# Substitutions in a nanobody against a Corynebacterium MmcQ/YjbR family DNA-binding protein

Target sequence: MMDGSGIYAVARQRAGEMLGSQAQRPFGPDWEVFKVCGKVFLLLTAVTGQEQMIVKADPEDGQALRQQYPFIVPGYHMNKKHWVSVYPHGELQQQLIEELVTDSYRLVVEKLPRAQRPIYPEVLR

Starting nanobody, numbered sequentially along the chain: QVQLQESGGGLVQAGGSLRLSCAASEHTFNSAVMGWFRQAPGKEREFVAAIRRFLNRAYYADSVKGRFTISRDNAKRTQYLQMSSLKPEDTAVYYCAAQERPGFGFSAEDFDYWGQGTQVTVSS

Structure prediction before any mutation:
Amino acid sequence: MMDGSGIYAVARQRAGEMLGSQAQRPFGPDWEVFKVCGKVFLLLTAVTGQEQMIVKADPEDGQALRQQYPFIVPGYHMNKKHWVSVYPHGELQQQLIEELVTDSYRLVVEKLPRAQRPIYPEVLR
Amino acid sequence: QVQLQESGGGLVQAGGSLRLSCAASEHTFNSAVMGWFRQAPGKEREFVAAIRRFLNRAYYADSVKGRFTISRDNAKRTQYLQMSSLKPEDTAVYYCAAQERPGFGFSAEDFDYWGQGTQVTVSS
Repeated sequence: MMDGSGIYAVARQRAGEMLGSQAQRPFGPDWEVFKVCGKVFLLLTAVTGQEQMIVKADPEDGQALRQQYPFIVPGYHMNKKHWVSVYPHGELQQQLIEELVTDSYRLVVEKLPRAQRPIYPEVLR
Repeated sequence: QVQLQESGGGLVQAGGSLRLSCAASEHTFNSAVMGWFRQAPGKEREFVAAIRRFLNRAYYADSVKGRFTISRDNAKRTQYLQMSSLKPEDTAVYYCAAQERPGFGFSAEDFDYWGQGTQVTVSS
């Protein structure tokens, strides 16, 4: 079971483990934003009345997630084809949060110029 | 104890098909990612395919896309690699692997558990 403080704790920890990840509050105290090379891959906010995390997802994955999970909806204030919002729910597992944060980071990094990408063992020389 | 065990390797003619199986322990089968790598003589281990647990989404190396299919059987705690239209260059030792927590990518360093490998030989 995952409540709002649990979403934030897991998402923050996973995002902090990503190379080059930086946490910022560019929109004031109500939004916590994680970036890699200036590009957003995770947002945390409760401005809609409940805690949520917002992540980038491949459009097909995002659609499948929204069909499978009632607590995953189109991304709040983000491009709805490419972003989803995840709300607290009893069926939300820690590994799903970790997968979504990691996948969002990867999608953002793969669009960076090759020379700017954080160095992982998979990244070509 | 053994956490991943491959089976189903063997000799097959070019153009043929083969299905590899990877039996996993309960803990290892619940990894965020399961996948397959291969290593031909004199080459580094290379990524072949992976499947994510929650999205059940498959990823493939360009060299096998359209010919190989990865899948999972939750009841048997087994993943499969269905190989079709096999070519001599597919000859390699194939390894089952798992990432307990999701990593950034699909390099060998991102995987925590490895099987011992099964030989696939594709003759012309």

All structures and binding effects here are computed estimates, and none has been tested experimentally.

## Step 1: F104S

F104, in the nanobody's CDR3, rests against target Y105, R106 and Y120. True or false: the F104S variant is predicted to bind less tightly than the parent, meaning the best design so far.

Prediction: False; binding is roughly equal. Serine keeps only target R106, touching it and making a backbone hydrogen bond. Gains around CDR2 may offset the lost aromatic packing. The parent stays.

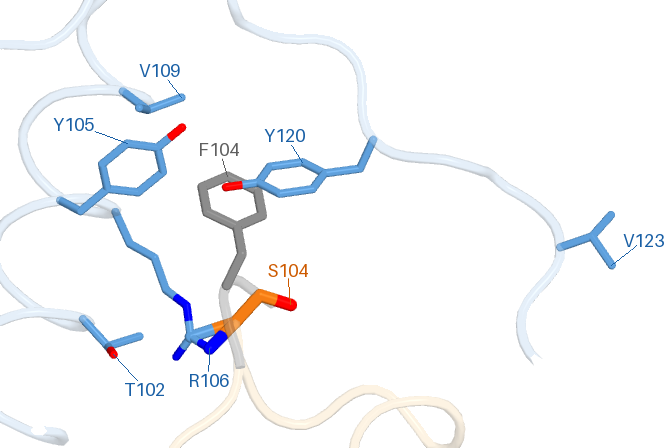
F104S beside target Y105, R106 and Y120, with the old side chain gray, the new one orange and target residues blue. The close-ups each come from a single predicted structure, whose polar contacts are dashed; some don't hold up in repeat predictions, and the text doesn't count them.

## Step 2: S107E

CDR3 residue S107 just grazes target P121. Assuming the S107E variant were built, would it be expected to beat the parent at binding?

Prediction: Probably not; they would be even. Glutamate finds no lasting partner on the target, so its charge apparently adds nothing. S107 remains.

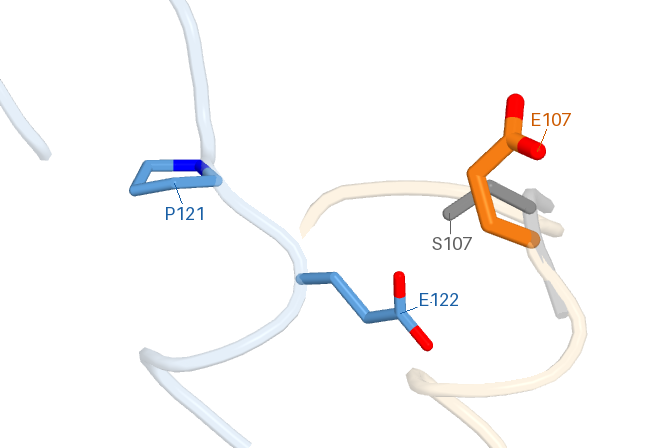
S107E near target P121 and E122.

## Step 3: R52V

R52, in CDR2, lies against target E99 and forms a salt bridge with target D103, though it also sits near the target's positive R106. What does R52V do to the modelled strength of the complex?

Prediction: It weakens it, and R52 is kept. The model cannot place this variant reliably. A short, neutral valine cannot make the salt bridge, which likely matters more than any repulsion from R106.

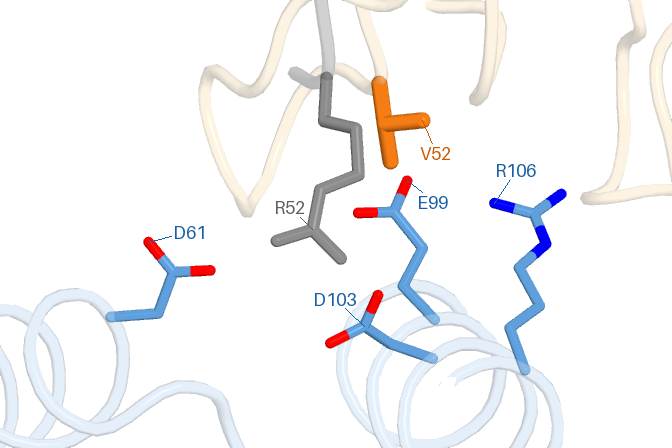
R52V with target E99, D103 and R106.

## Step 4: D110Y

D110, in CDR3, has no consistent contact with the target. In the computational model, does D110Y tighten or loosen the complex?

Prediction: It tightens the complex, and D110Y is carried forward. Tyrosine only brushes target V123, but the pose shifts. Nanobody F54 gains backbone hydrogen bonds to target Q68 and Y69, and nanobody L55 reaches target A64, while nanobody E100 loses its backbone bond to target Q95. The benefit may be indirect, coming from this reseating or from removing a negative charge near an acidic surface.

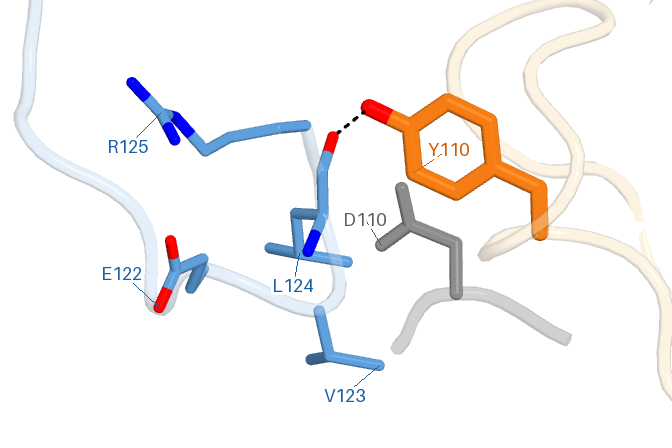
D110Y near target E122, V123, L124 and R125.

## Step 5: F54Y

F54, in CDR2, nestles against target Q93, Q95 and L96 and makes backbone hydrogen bonds with target Q68 and Y69. True or false: the F54Y variant is predicted to bind less tightly than the parent.

Prediction: True, it binds less tightly. Tyrosine keeps target Y69, Q95 and L96 but loses Q68 and Q93. The site seems to fit phenylalanine closely, leaving little room for a hydroxyl. F54 stays.

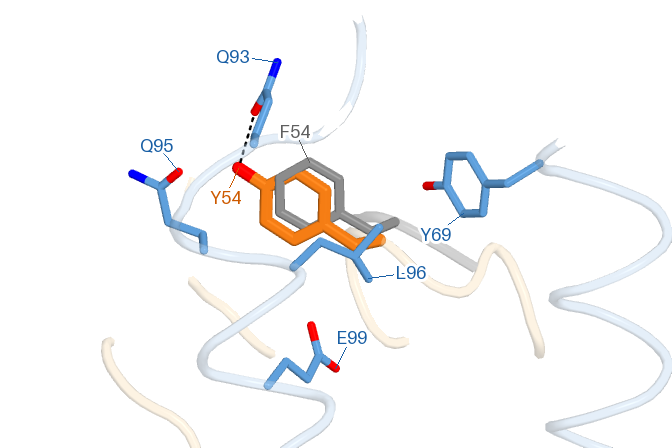
F54Y among target Y69, Q93, Q95 and L96.

## Step 6: N56Y

CDR2 residue N56 leans on target Q68 and shares a backbone hydrogen bond with it. Assuming the N56Y variant were built, would it be expected to outdo the parent?

Prediction: Probably not; the two come out level. Tyrosine makes only glancing contact with target Q68, and nanobody Y59 loses a hydrogen bond to target D61. New backbone bonds from nanobody N30 and E100 to target Q95 may compensate. The parent is unchanged.

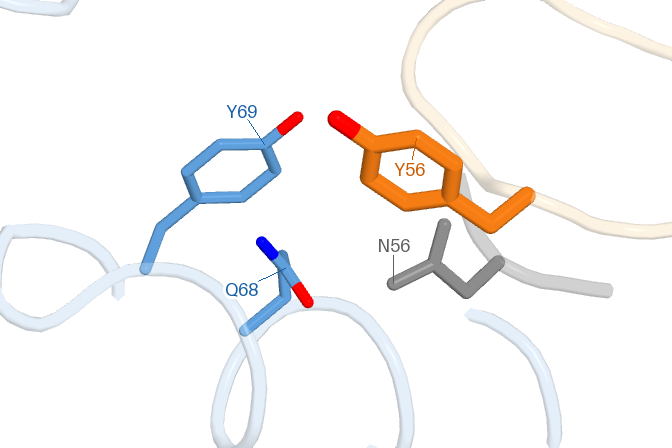
N56Y beside target Q68 and Y69.

## Step 7: R57H

R57, in CDR2, forms salt bridges with target D58, E60 and D61 and also presses against D61. What does R57H do to the predicted strength of the complex?

Prediction: It weakens it, so R57 is retained. No dependable binding arrangement emerges. Histidine is shorter and mostly uncharged at neutral pH, so it probably cannot engage three carboxylates as arginine does.

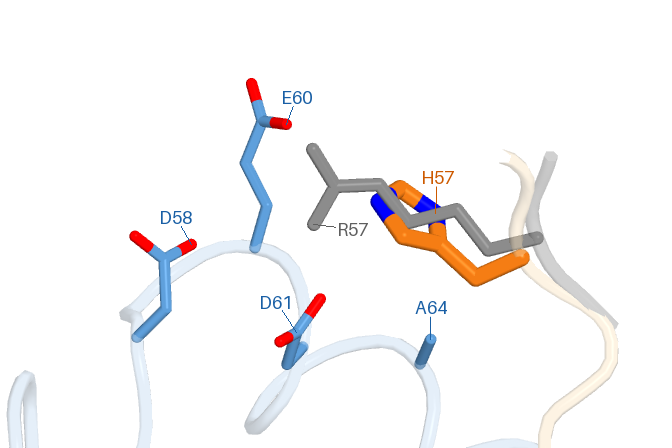
R57H facing target D58, E60 and D61.

## Step 8: G103D

G103, in CDR3, lightly touches target T102. In the computational model, does G103D tighten or loosen the complex?

Prediction: It loosens the complex and is dropped. The new aspartate only skims target R14 and T102. Nanobody F54 and N56 lose their backbone bonds to target Q68, and nanobody L55 trades target A64 for E99, although nanobody S107 picks up target E122. Glycine may allow a loop shape that aspartate disfavors, or the charge may be unwelcome near the target's acidic helix.

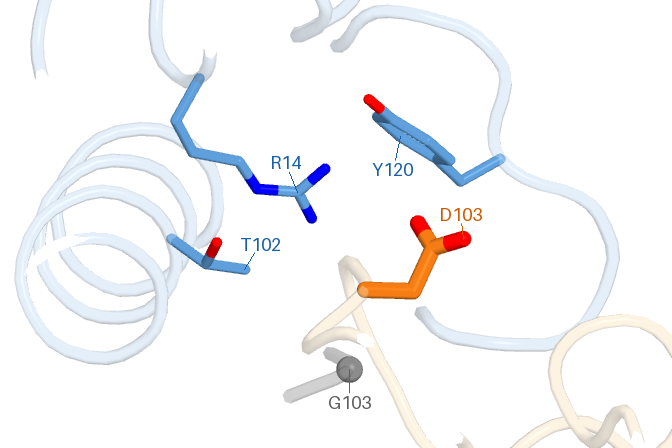
G103D near target R14, T102 and Y120.

## Step 9: S107Y

In the current parent, S107 of CDR3 makes no persistent target contact. True or false: the S107Y variant is predicted to bind less tightly than the parent.

Prediction: False; binding is about the same. Tyrosine, like glutamate before it, fails to engage the target, which suggests this position lies outside the working interface. Serine stays.

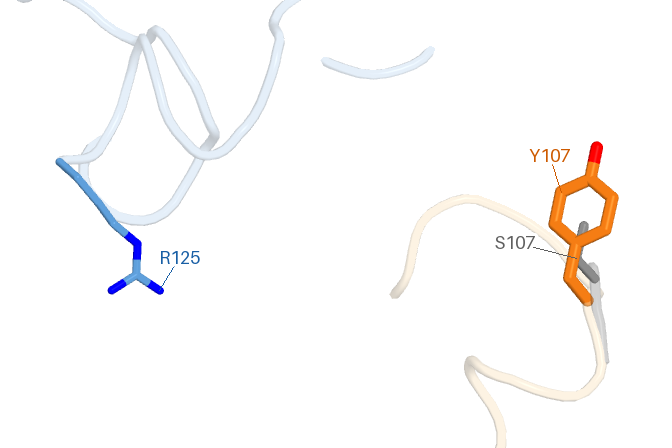
S107Y with target R125.

## Step 10: L55I

L55, in CDR2, sits against target D61, A64 and L65. Assuming the L55I variant were built, would it be expected to beat the parent at binding?

Prediction: Most likely yes, and by a wide margin. L55I joins D110Y in the parent. Isoleucine keeps target D61 and L65 but gives up A64. Elsewhere, nanobody F104 gains contact with target R106 and nanobody D112 forms a salt bridge with target R125, while nanobody R101 loses its bridge to target E98. The local contacts do not explain so large a gain. Isoleucine's branch close to the backbone may steady the loop or fit the helix surface better.

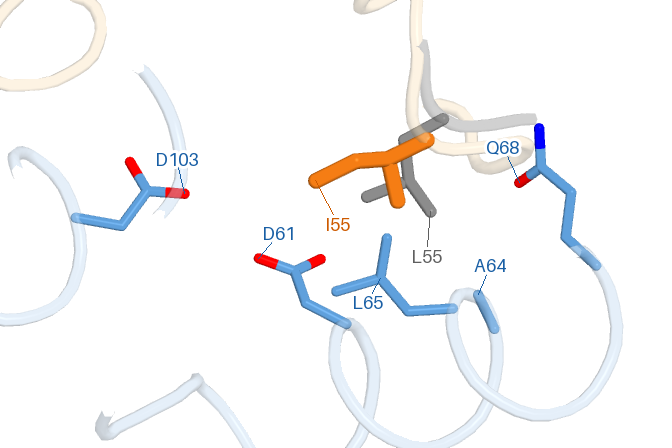
L55I against target D61, A64 and L65.

## Step 11: I55Y

I55 now contacts target D61 and L65. What does I55Y do to the modelled strength of the complex?

Prediction: It weakens it greatly, and I55 is kept. Tyrosine touches the same two residues, and nanobody R57 gains packing against target D61, but the bridge from nanobody D112 to target R125 disappears. These changes say little about the size of the drop. A bulky ring may simply be the wrong shape for a site that takes leucine and prefers isoleucine.

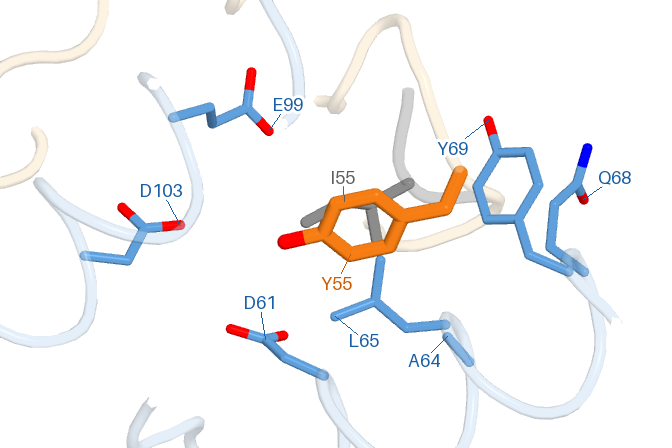
I55Y near target D61, A64, L65 and Q68.

## Step 12: F104S

In the D110Y/L55I parent, F104 lies across target T102, Y105, R106 and L124. In the computational model, does F104S tighten or loosen this complex?

Prediction: Neither; the modelled strength is essentially unchanged. Serine is left with faint contacts to target R106 and R125. With the same result in two backgrounds, the ring appears to contribute less than its broad contact suggests. The parent keeps F104.

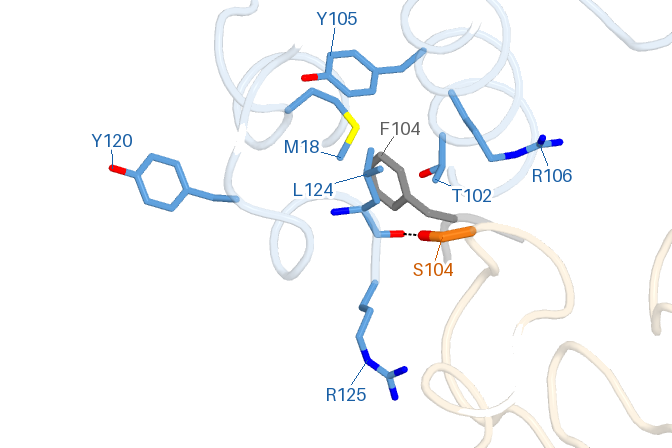
F104S with target T102, Y105, R106, L124 and R125.

## Step 13: R101D

CDR3 residue R101 has only marginal contact with target R125 in this parent. True or false: the R101D variant is predicted to bind less tightly than the parent.

Prediction: False; the two are roughly equal. Aspartate forms no stable contact, even with R125. A charge reversal with so little effect suggests that this parent does not depend on the side chain. R101 remains.

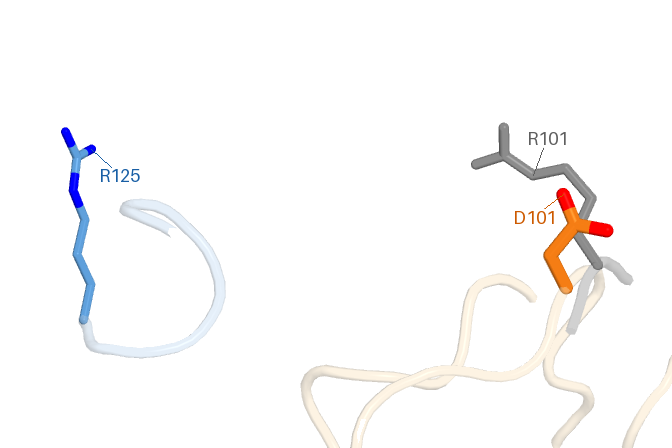
R101D near target R125.

## Step 14: F54I

F54 still contacts target Q93, Q95 and L96, with backbone hydrogen bonds to target Q68 and Y69. Assuming the F54I variant were built, would it be expected to bind better than the parent?

Prediction: Probably not; it would fall far short, and it is discarded. The model finds no convincing placement for it. Isoleucine is hydrophobic too, but it likely cannot cover the surface that the flat ring spans.

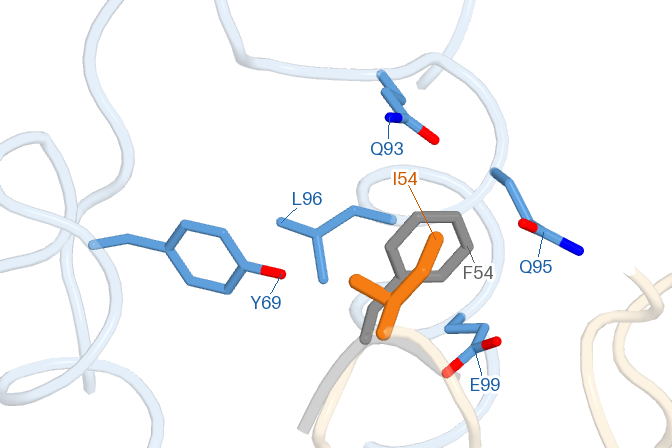
F54I among target Y69, Q93, Q95 and L96.

## Step 15: F54V

The parent's F54 ring lies against target Q93, Q95 and L96, and its backbone bonds to target Q68 and Y69. What does F54V do to the predicted strength of the complex?

Prediction: It weakens it severely, and the docking is again uncertain. Valine presumably fills even less of the site. Together with the tyrosine and isoleucine results, this points to a need for phenylalanine's particular size and shape. F54 is retained.

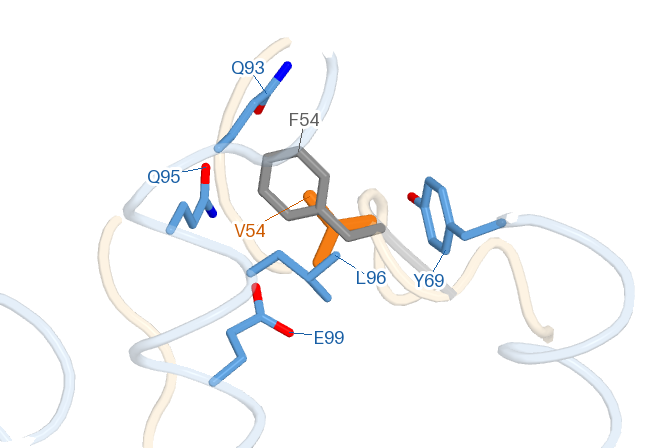
F54V with target Y69, Q93, Q95 and L96.

## Step 16: R53Q

R53, in CDR2, makes a hydrogen bond to target Q95. In the computational model, does R53Q tighten or loosen the complex?

Prediction: Neither to any notable degree. Glutamine has no regular target partner, and neighboring F54 loses target Q68, Q93 and L96. Other nanobody residues may make up the difference: I55 reaches target E99, N56 gains a hydrogen bond to target Q68, and G103 makes a backbone bond to target R106. The parent stands.

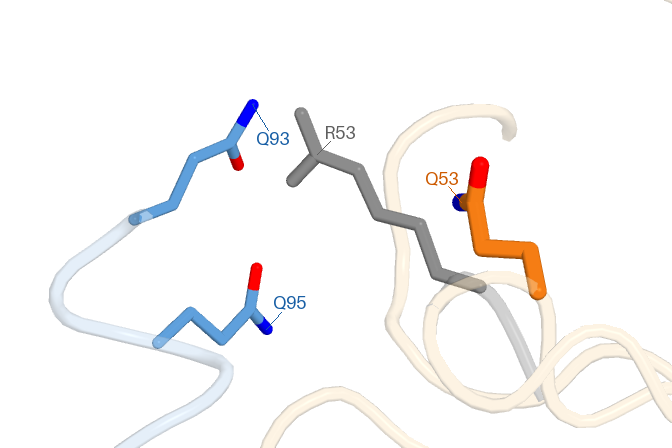
R53Q beside target Q93 and Q95.

## Step 17: P102L

P102, in CDR3, rests on target E98 and E99 and makes a backbone hydrogen bond to target R14. True or false: the P102L variant is predicted to bind less tightly than the parent.

Prediction: False; it binds more tightly, and P102L enters the parent. Leucine gives up target R14 and E98 and settles against target E99 and T102, while nanobody F54 also gains contact with E99. Leucine's longer side chain may cover the nonpolar parts of these helix residues better, and removing proline may let the loop adjust.

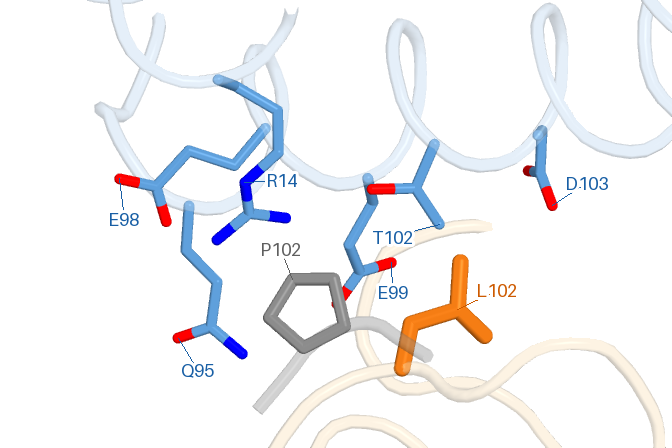
P102L near target R14, E98, E99 and T102.

## Step 18: A32S

A32, in CDR1, is just within reach of target Q95 and E99. Assuming the A32S variant were built, would it be expected to beat the parent at binding?

Prediction: Probably not; they would be about even. Serine makes hydrogen bonds to both residues, but nanobody F54 loses its backbone bond to target Q68. The new bonds may do little more than replace bonds to water. A32 stays.

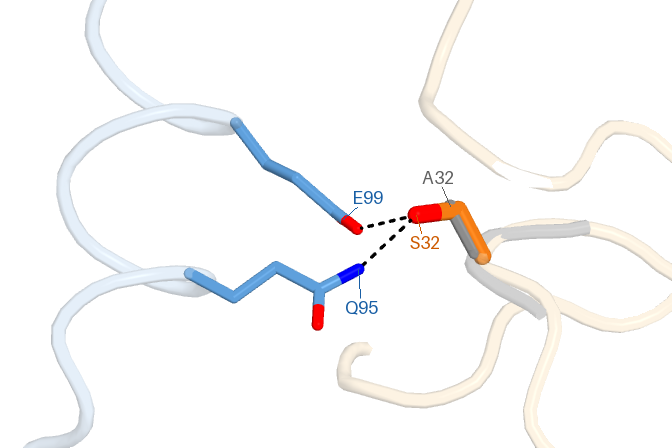
A32S beside target Q95 and E99.

## The resulting design

The best design overall carries L55I/P102L/D110Y. It is predicted to bind far better than the starting nanobody, and its interface is modelled with confidence.

Final sequence: QVQLQESGGGLVQAGGSLRLSCAASEHTFNSAVMGWFRQAPGKEREFVAAIRRFINRAYYADSVKGRFTISRDNAKRTQYLQMSSLKPEDTAVYYCAAQERLGFGFSAEYFDYWGQGTQVTVSS

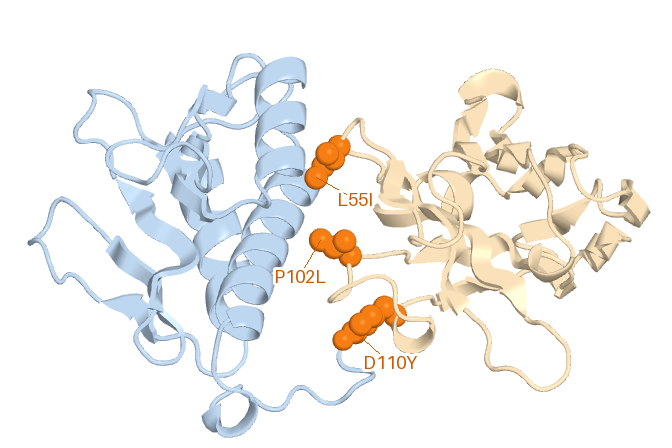
The whole final complex, with the target pale blue, the nanobody pale orange and the side chains that differ from the start as orange spheres.

## What this target wants from a binder

The predictions favor an interface anchored by CDR2. Nanobody positions 52 and 57 call for long, positive side chains: in the final model, R52 pairs with target E99 and D103, and R57 with target D58, E60 and D61. Between them, position 54 favors phenylalanine against target Q93, Q95, L96 and E99, with backbone bonds to target Q68 and Y69. Position 55 favors a branched aliphatic side chain against target D61 and L65, with isoleucine well ahead of leucine.

In CDR3, the predictions favor leucine over proline at 102, against target E99 and T102, and glycine over aspartate at 103. Tyrosine beats aspartate at 110, apparently indirectly. Nanobody positions 32, 53, 56, 101, 104 and 107 accept the substitutions tried with little predicted change, so extra contacts alone are a poor guide to improvement.

The changes to avoid are short or neutral replacements for R52 and R57, aliphatic residues or an added hydroxyl at 54, a bulky ring at 55, and aspartate at 103.